User: The target is a helix-turn-helix transcriptional regulator from Roseobacteraceae.

Target sequence: MCRCTFAEMKEFAMQAKTYSIDEFCSVFGLSRSSYYRLRKAGAGPRVAKIGGRVVVPAAVADKWLAQRTEAST

Starting nanobody, numbered sequentially: QVQLVESGGGLVQAGGSLRLSCAASGYTDGIIAMGWYRQAPGKERELVAGILAREPRTYYADSVKGRFTISRDNAKNTVYLQMNSLKPEDTAVYYCAALVVGGGLYMYWGQGTQVTVSS

This is the structural model for those sequences.
């Protein structure tokens, strides 16, 4: 029986900054209803489940916002 | 669907140095951490070093602390492992790994690069 290599990286990654859904909405200036509308349309940030909680990793949130920011031509 | 391409492995004498590189492509926006694992013959694969995608936080296995340094170049989606003061027990296949959010948490692996340290 070997130790799961996925678990090692996952343990380290738990040090990453994450937002709860409420925190994500607050930080990114969204109402909960706007968040769920985006999610339903497939346009929300990807989420992770950690210990039964749904979170948005800050790295993912930053990239999500960048994708939605109009880039110069 | 993240592709990881490693380079920099090879044969080196004890006390020498090598620098491994791992370039990520594809769905890199979901990467939350990257790192290096190694697997020596007859041993289990172990996490050697890790780096978070956003925060300046790193991990090192005790066996490599002070000798190995992980870093990243976010503009290139590339992580590096500088391996100094190499020892024969560092001989292993080194695998780049990425932890990615995409409907769940997924680990992606490179093909591995052999590092051989001769005495």
């Amino acid at each position: 029986m070997c130790r799961c290599t996925f678990a090692e990286m996952k343990e380290f990654a738990m040090q990453a900054k994450t937002y709860s859904i409420d925190e994500f909405c607050s930080v990114f200036g969204l109402s909960r209803s706007s968040y769920y509308r985006l999610r339903k349309a497939g346009a929300g940030p990807r989420v992770a489940k950690i210990g039964g909680r749904v979170v948005v990793p800050a790295a993912v949130a930053d990239k999500w916002l960048a994708q939605r920011t109009e880039a110069s031509t | 669907q993240v592709q990881l391409v490693e380079s920099g492995g090879g044969l080196v004498q004890a006390g020498g140095s090598l620098r491994l590189s791992c370039a990520a492509s594809g769905y890199t926006d979901g990467i939350i951490a990257m790192g290096w694992y190694r697997q020596a013959p007859g041993k289990e694969r172990e996490l050697v070093a890790g780096i978070l995608a956003r925060e300046p936080r790193t991990y090192y296995a005790d066996s490599v602390k002070g000798r190995f340094t992980i870093s990243r170049d976010n503009a290139k989606n590339t992580v590096y492992l500088q391996m100094n003061s190499l020892k024969p027990e560092d001989t292993a296949v080194y695998y780049c790994a990425a932890l990615v959010v995409g409907g769940g948490l997924y680990m992606y692996w490179g093909q591995g690069t052999q590092v051989t340290v001769s005495s």

Every structure and outcome here is a computed prediction, with no laboratory measurement behind it.

Is the binder mutant Asp29 to His with Tyr59 to Phe predicted to improve on the starting design?

Model: No, it is a large predicted step backward. Originally, Asp29 in CDR1 lies against the target's Lys63 and hydrogen bonds to Gln67, while Tyr59 in CDR2 rests on the target's Phe12. The mutant gives up a negative charge and a hydroxyl, but it cannot be placed reliably on the target, so contacts cannot show which loss matters.

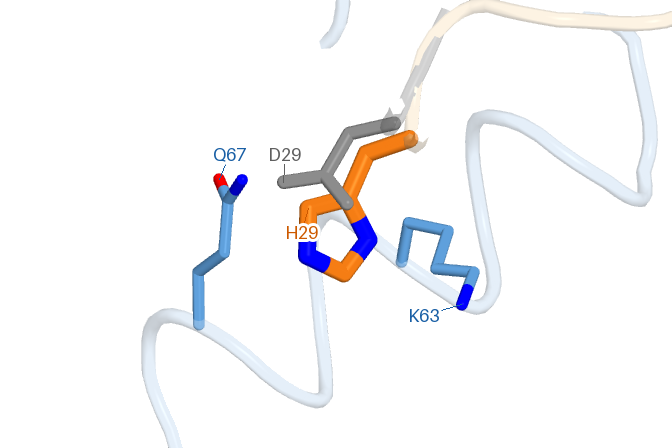
Asp29 to His, overlaid on the earlier pose near Lys63 and Gln67, with the old side chain gray, the new one orange and target residues blue. Throughout, dashed lines are the polar contacts of just the one model drawn; a bond that most other predictions lack is treated as absent in the text.

User: Is Tyr27 to Asp with Ala97 to Thr bad news for binding?

Model: No, it is predicted to be good news, and this becomes the running best. In CDR1, Tyr27 only grazes the target's Arg46, whereas Asp27 forms a salt bridge with it. In CDR3, the larger Thr97 packs against the target's Met9, which alanine hardly reaches. Either could help, as could a new backbone hydrogen bond between the binder's Gly103 and the target's Val47.

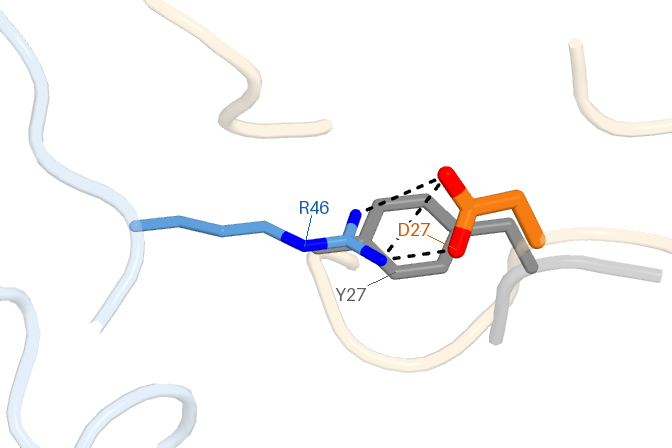
Tyr27 to Asp beside the target's Arg46.

User: Tell me if Arg54 to Tyr with Arg57 to Ile compromises binding.

Model: Yes, predicted binding is compromised. Both sit in CDR2. Arg54 lies along the target's Ala58 and Ala59 and forms a salt bridge with Asp62; tyrosine keeps Ala59 and hydrogen bonds to Lys63, but cannot pair charges. Ile57 still touches the target's Phe12 and Gln15, without arginine's hydrogen bond to Gln15. Either lost polar contact could be responsible.

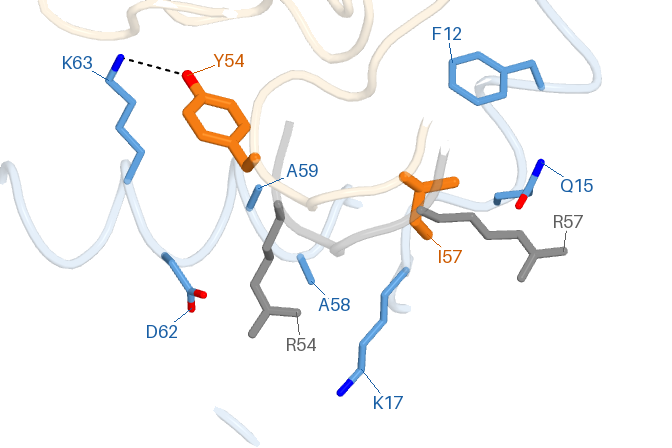
Arg54 to Tyr and Arg57 to Ile, with target residues including Phe12, Gln15, Asp62 and Lys63.

User: Does Ile31 to Val with Val101 to Gln improve on the running best?

Model: No, the prediction is a step backward. CDR1 position 31 only skims the target's Ala59 either way. Val101 in CDR3 nestles against the target's Arg46, Val47, Ala48 and Pro57. Gln101 adds hydrogen bonds but loses the packing on Arg46 and Pro57, so a polar side chain may suit this largely nonpolar patch poorly.

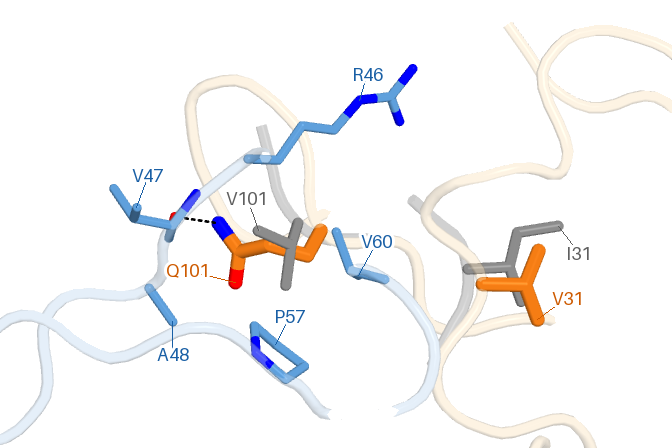
Val101 to Gln and Ile31 to Val, with the target's Arg46, Val47, Ala48 and Pro57.

User: Is Asp27 to Glu with Ile51 to Val bad news?

Model: It is predicted to be neither good nor bad, so the running best stays. Glu27 keeps the charge but loses the salt bridge to the target's Arg46, suggesting that the bridge is dispensable here. CDR2 position 51 remains at the fringe of the target's Phe12.

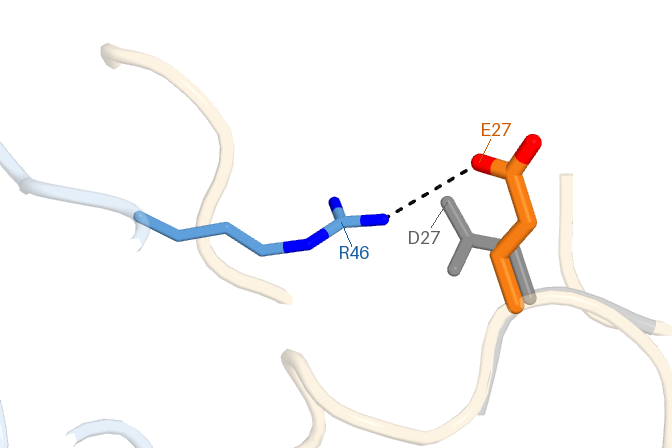
Asp27 to Glu beside the target's Arg46.

User: Does Ile31 to Pro with Ile51 to Val compromise binding?

Model: No, predicted binding is intact, with no gain to keep. Before and after, position 31 merely brushes the target's Ala59, and position 51 its Phe12. Such marginal contact may explain why even proline is tolerated at 31.

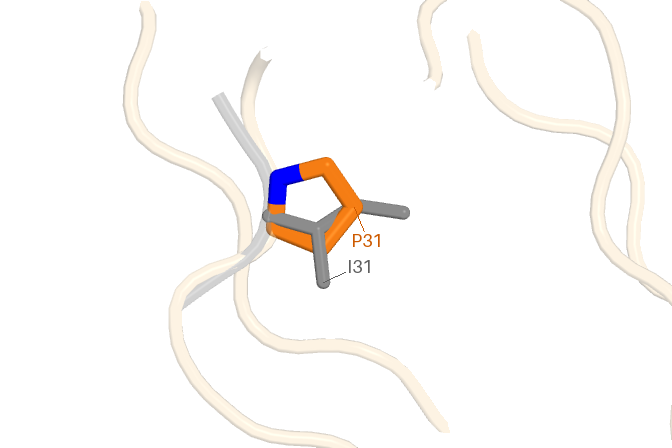
Ile31 to Pro, with no target residue close enough to draw.

User: Is Asp27 to Asn with Leu105 to Glu an improvement?

Model: No, it is predicted to be worse. Neutral Asn27 loses the salt bridge to the target's Arg46. In CDR3, Leu105 only skirts the target's Met14, and Glu105 approaches Lys10 and Lys49 without pairing with either. Since Glu27 loses the same bridge harmlessly, the cost may come from removing the charge at 27 or adding one at 105.

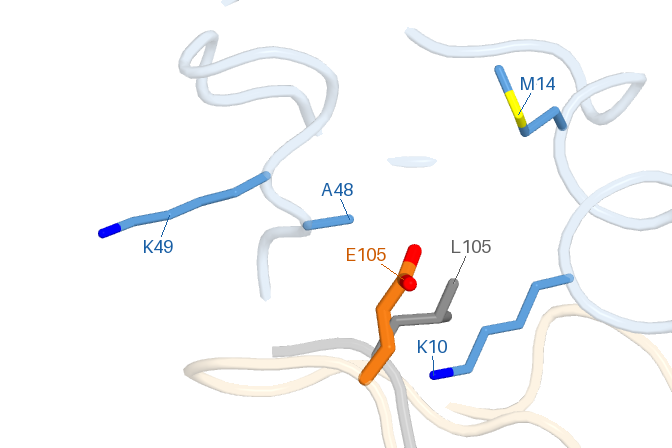
Leu105 to Glu near the target's Lys10, Met14 and Lys49.

User: Is Ala33 to Pro with Arg57 to Ile bad news?

Model: No, the prediction is good news, and both mutations join the running best. Ala33 in CDR1 touches only the target's Ala13, while proline's nonpolar ring also reaches Met9 and Phe12. Ile57 retains packing on the target's Gln15 but loses the hydrogen bond and the Phe12 contact. The credit cannot be divided, though Ile57's presence here makes Tyr54 the likelier cause of their earlier joint setback.

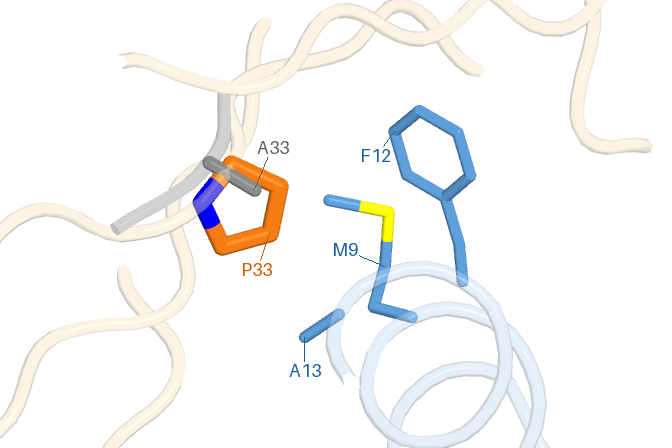
Ala33 to Pro against the target's Met9, Phe12 and Ala13.

User: Tell me if Val101 to Leu compromises binding.

Model: It doesn't; it strengthens predicted binding and is carried forward. In the running best, Val101 packs on the target's Arg46 and Ala48, and its backbone hydrogen bonds to Arg46. Leucine keeps all this and reaches Val47 and Pro57 too. This mutation alone earns the gain, probably by filling the patch more fully while staying nonpolar.

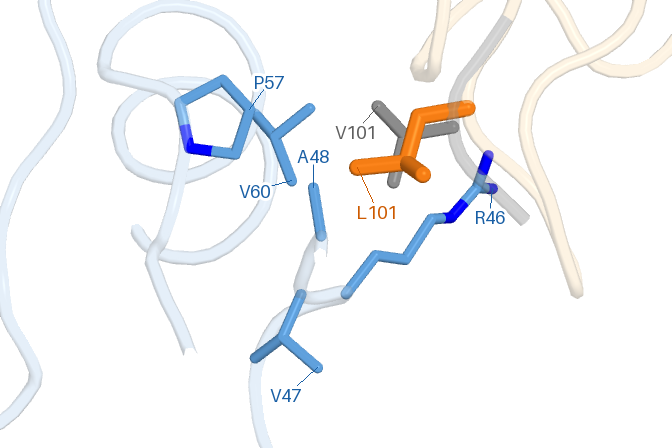
Val101 to Leu among the target's Arg46, Val47, Ala48 and Pro57.

User: Does Pro33 to Ala with Met107 to Leu beat the running best?

Model: No, they are predicted to be roughly equal, and neither mutation is kept. Ala33 holds the target's Phe12 but lets go of Met9 and Ala13. In CDR3, Leu107 keeps methionine's contacts with the target's Phe6 and Met9 but loses Thr5. The contacts don't explain why this costs so little, and the result cautions against crediting Pro33 alone for the earlier gain.

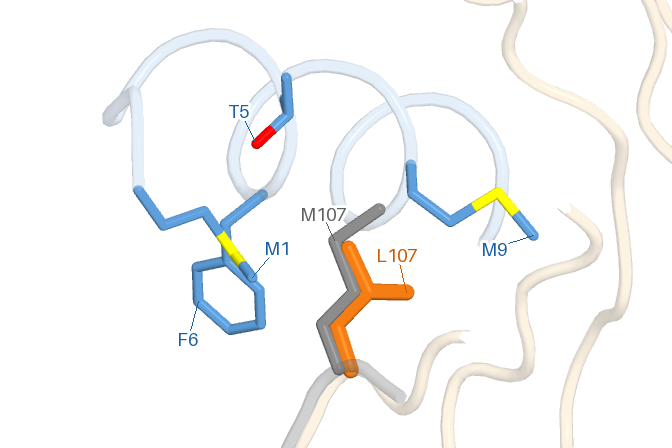
Met107 to Leu near the target's Thr5, Phe6 and Met9.

User: Is Met34 to Phe with Arg54 to Tyr bad news?

Model: Yes, the prediction is bad news. CDR1 position 34 makes only glancing contact near the target's Met9 with either residue. Tyr54 rests on the target's Ala59 and Lys63, again giving up Ala58 and the Asp62 salt bridge. The repeat points toward a need for arginine, although Phe34 may contribute.

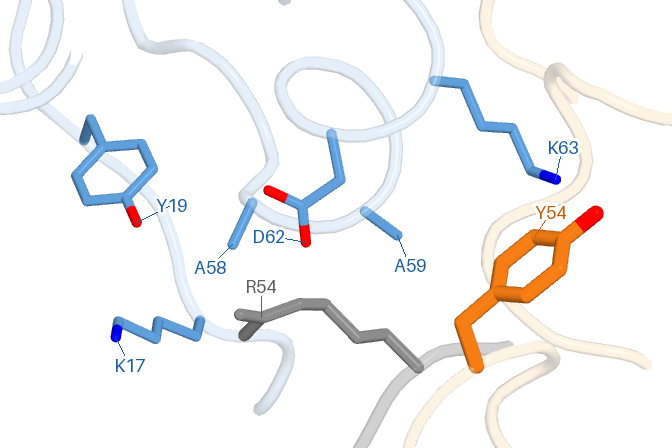
Arg54 to Tyr near the target's Ala58, Ala59, Asp62 and Lys63.

User: Does Ile51 to Phe with Thr97 to Val compromise binding?

Model: Yes, predicted binding suffers badly. Position 51 still scarcely meets the target's Phe12, and Val97 packs on Met9 as threonine does, so the contacts offer no explanation. The bulky ring or the missing hydroxyl might disturb the nanobody's own structure.

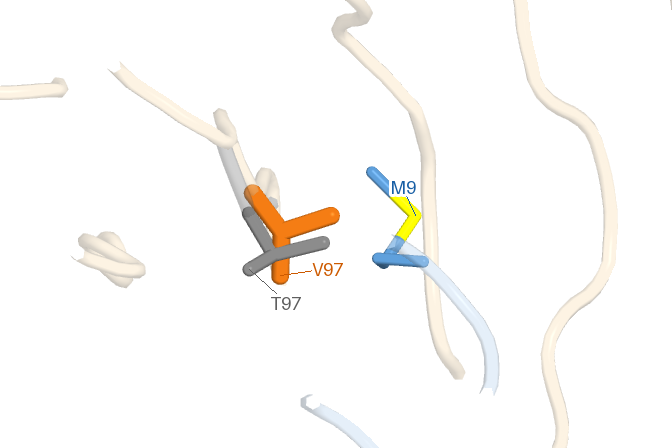
Thr97 to Val beside the target's Met9.

User: Is Asp27 to Glu with Ile32 to Phe an improvement?

Model: No, it is a large predicted step backward. Glu27 again loses the bridge to the target's Arg46. In CDR1, Ile32 packs on the target's Pro57; Phe32 adds Ala13, while the binder's Asp29 slips off Lys63. With Glu27 tolerated earlier, the likelier problem is a ring too bulky for position 32.

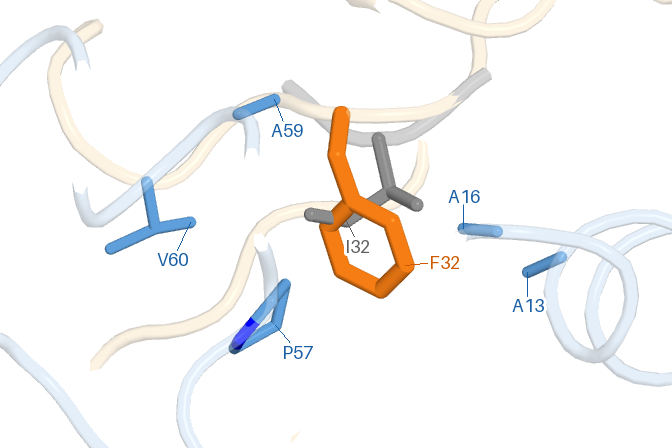
Ile32 to Phe near the target's Ala13 and Pro57.

User: Is Arg54 to His with Leu101 to Val bad news?

Model: Yes, it is predicted to be very bad news. Shorter and mostly uncharged, His54 keeps the target's Ala59 but loses Ala58 and the Asp62 salt bridge. Val101 withdraws from the target's Ala48 and Pro57, undoing a predicted gain. Both probably contribute.

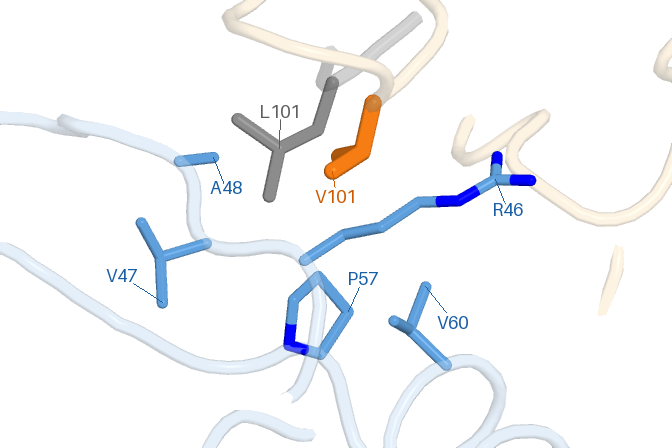
Leu101 to Val among the target's Arg46, Val47, Ala48 and Pro57.

User: Tell me if Asp29 to Gly with Leu99 to Ile compromises binding.

Model: Yes, severely, in the prediction. Without a side chain, Gly29 loses the packing on the target's Lys63 and the hydrogen bond to Gln67, and it may loosen CDR1. Leu99 in CDR3 covers the target's Phe6, Met9 and Lys10; isoleucine, branching nearer the backbone, trades Phe6 for Ala13. Either change could be costly.

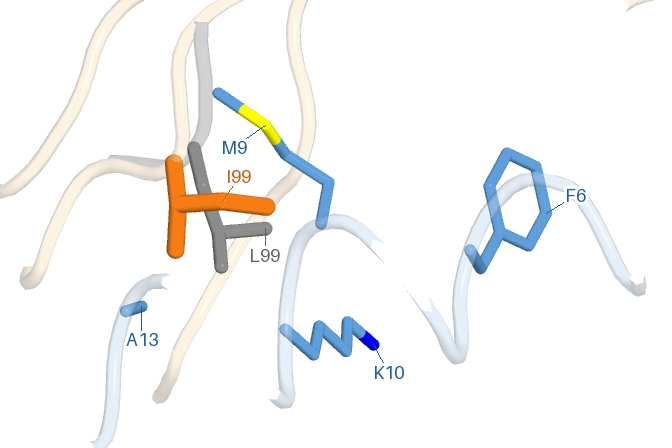
Leu99 to Ile near the target's Phe6, Met9, Lys10 and Ala13.

User: Does Gly30 to Tyr with Ile57 to Phe improve on the running best?

Model: No, it is predicted to be much worse. Gly30 in CDR1 hardly reaches the target's Arg46 and Val60, whereas Tyr30 packs on both and hydrogen bonds to Gln67. The binder's Asp29 swaps its own Gln67 bond for a salt bridge with Lys63. Phe57 adds the target's Phe12 to its Gln15 contact. The extra contacts don't explain the loss; perhaps the rings strain the loops.

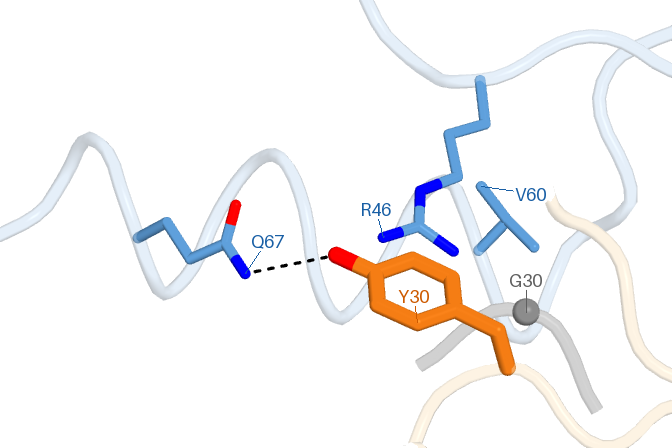
Gly30 to Tyr near the target's Arg46, Val60 and Gln67.

User: Is Gly103 to Glu bad news?

Model: Neither good nor bad is the prediction, and glycine stays. This CDR3 position makes no lasting contact with the target before or after, so the new charge probably sits in solvent.

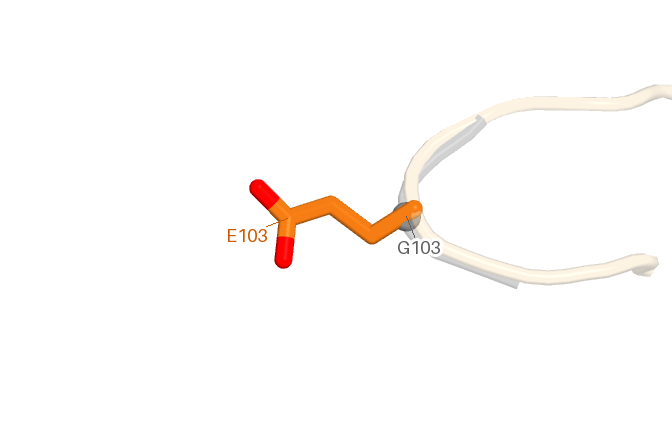
Gly103 to Glu, with no target residue close enough to draw.

User: Does Asp29 to Thr with Leu52 to Asn compromise binding?

Model: Yes, predicted binding falls sharply. Thr29 touches the target's Lys63 and Gln67 but lacks aspartate's charge and hydrogen bond. Leu52 in CDR2 lies across the target's Phe12, Gln15 and Ala16, while polar Asn52 only grazes Phe12 and Ala16. Both the lost bond and the lost hydrophobic cover are plausible causes.

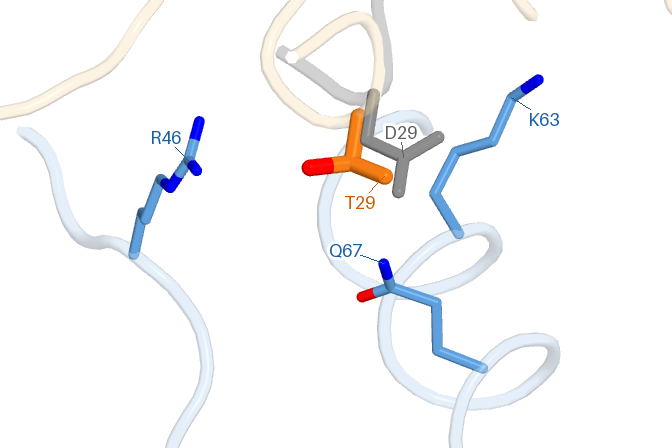
Asp29 to Thr near the target's Lys63 and Gln67.

User: Is Gly30 to Tyr with Tyr59 to Met an improvement?

Model: No, it is a predicted step backward. Tyr30 again packs on the target's Arg46 and Val60, and the binder's Asp29 again exchanges its Gln67 bond for a Lys63 salt bridge. Met59 keeps contact with the target's Phe12, without an aromatic ring. The recurring shift suggests that position 30 should stay small, though Met59 may share the blame.

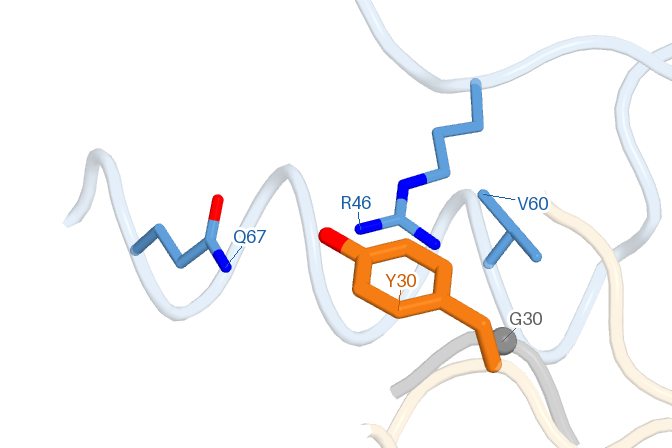
Gly30 to Tyr with the target's Arg46, Val60 and Gln67.

User: Which design is best overall, and what does this target want?

Model: The best carries Tyr27 to Asp, Ala33 to Pro, Arg57 to Ile, Ala97 to Thr and Val101 to Leu. It is predicted to bind far better than the start, with a confidently modelled interface.

Final sequence: QVQLVESGGGLVQAGGSLRLSCAASGDTDGIIPMGWYRQAPGKERELVAGILAREPITYYADSVKGRFTISRDNAKNTVYLQMNSLKPEDTAVYYCTALVLGGGLYMYWGQGTQVTVSS

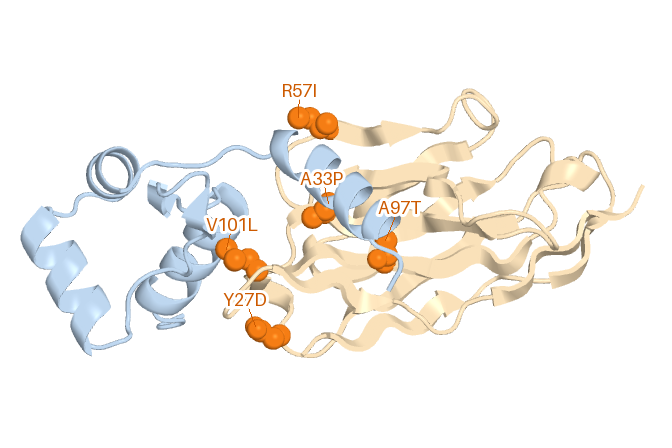
The final complex, with the target pale blue, the binder pale orange and side chains that differ from the start as orange spheres.

The predictions favor well-fitted nonpolar side chains at the center. Leucine at binder position 101, against the target's Arg46, Val47, Ala48 and Pro57, has the clearest support; other preferences are inferred from paired mutations. The binder's Pro33, Leu52, Tyr59, Thr97, Leu99 and Met107 cover the target's helical face from Thr5 to Ala16, joined by framework residues Tyr37, Leu47 and Trp109. Its Ile32 meets the target's Pro57, and its Ile57 meets Gln15.

Around this center, the predictions favor arginine at binder position 54 for the target's Asp62, and aspartate at 29 for Lys63 and Gln67. An acid at 27 suits the target's Arg46, though the salt bridge appears optional. Binder positions 31 and 103 look permissive.

They argue against aromatic rings at binder positions 30, 32 and 51, polar replacements at 52 and 101, and giving up Asp29 or Arg54. Added contacts seem to help only when they leave the surrounding fit intact.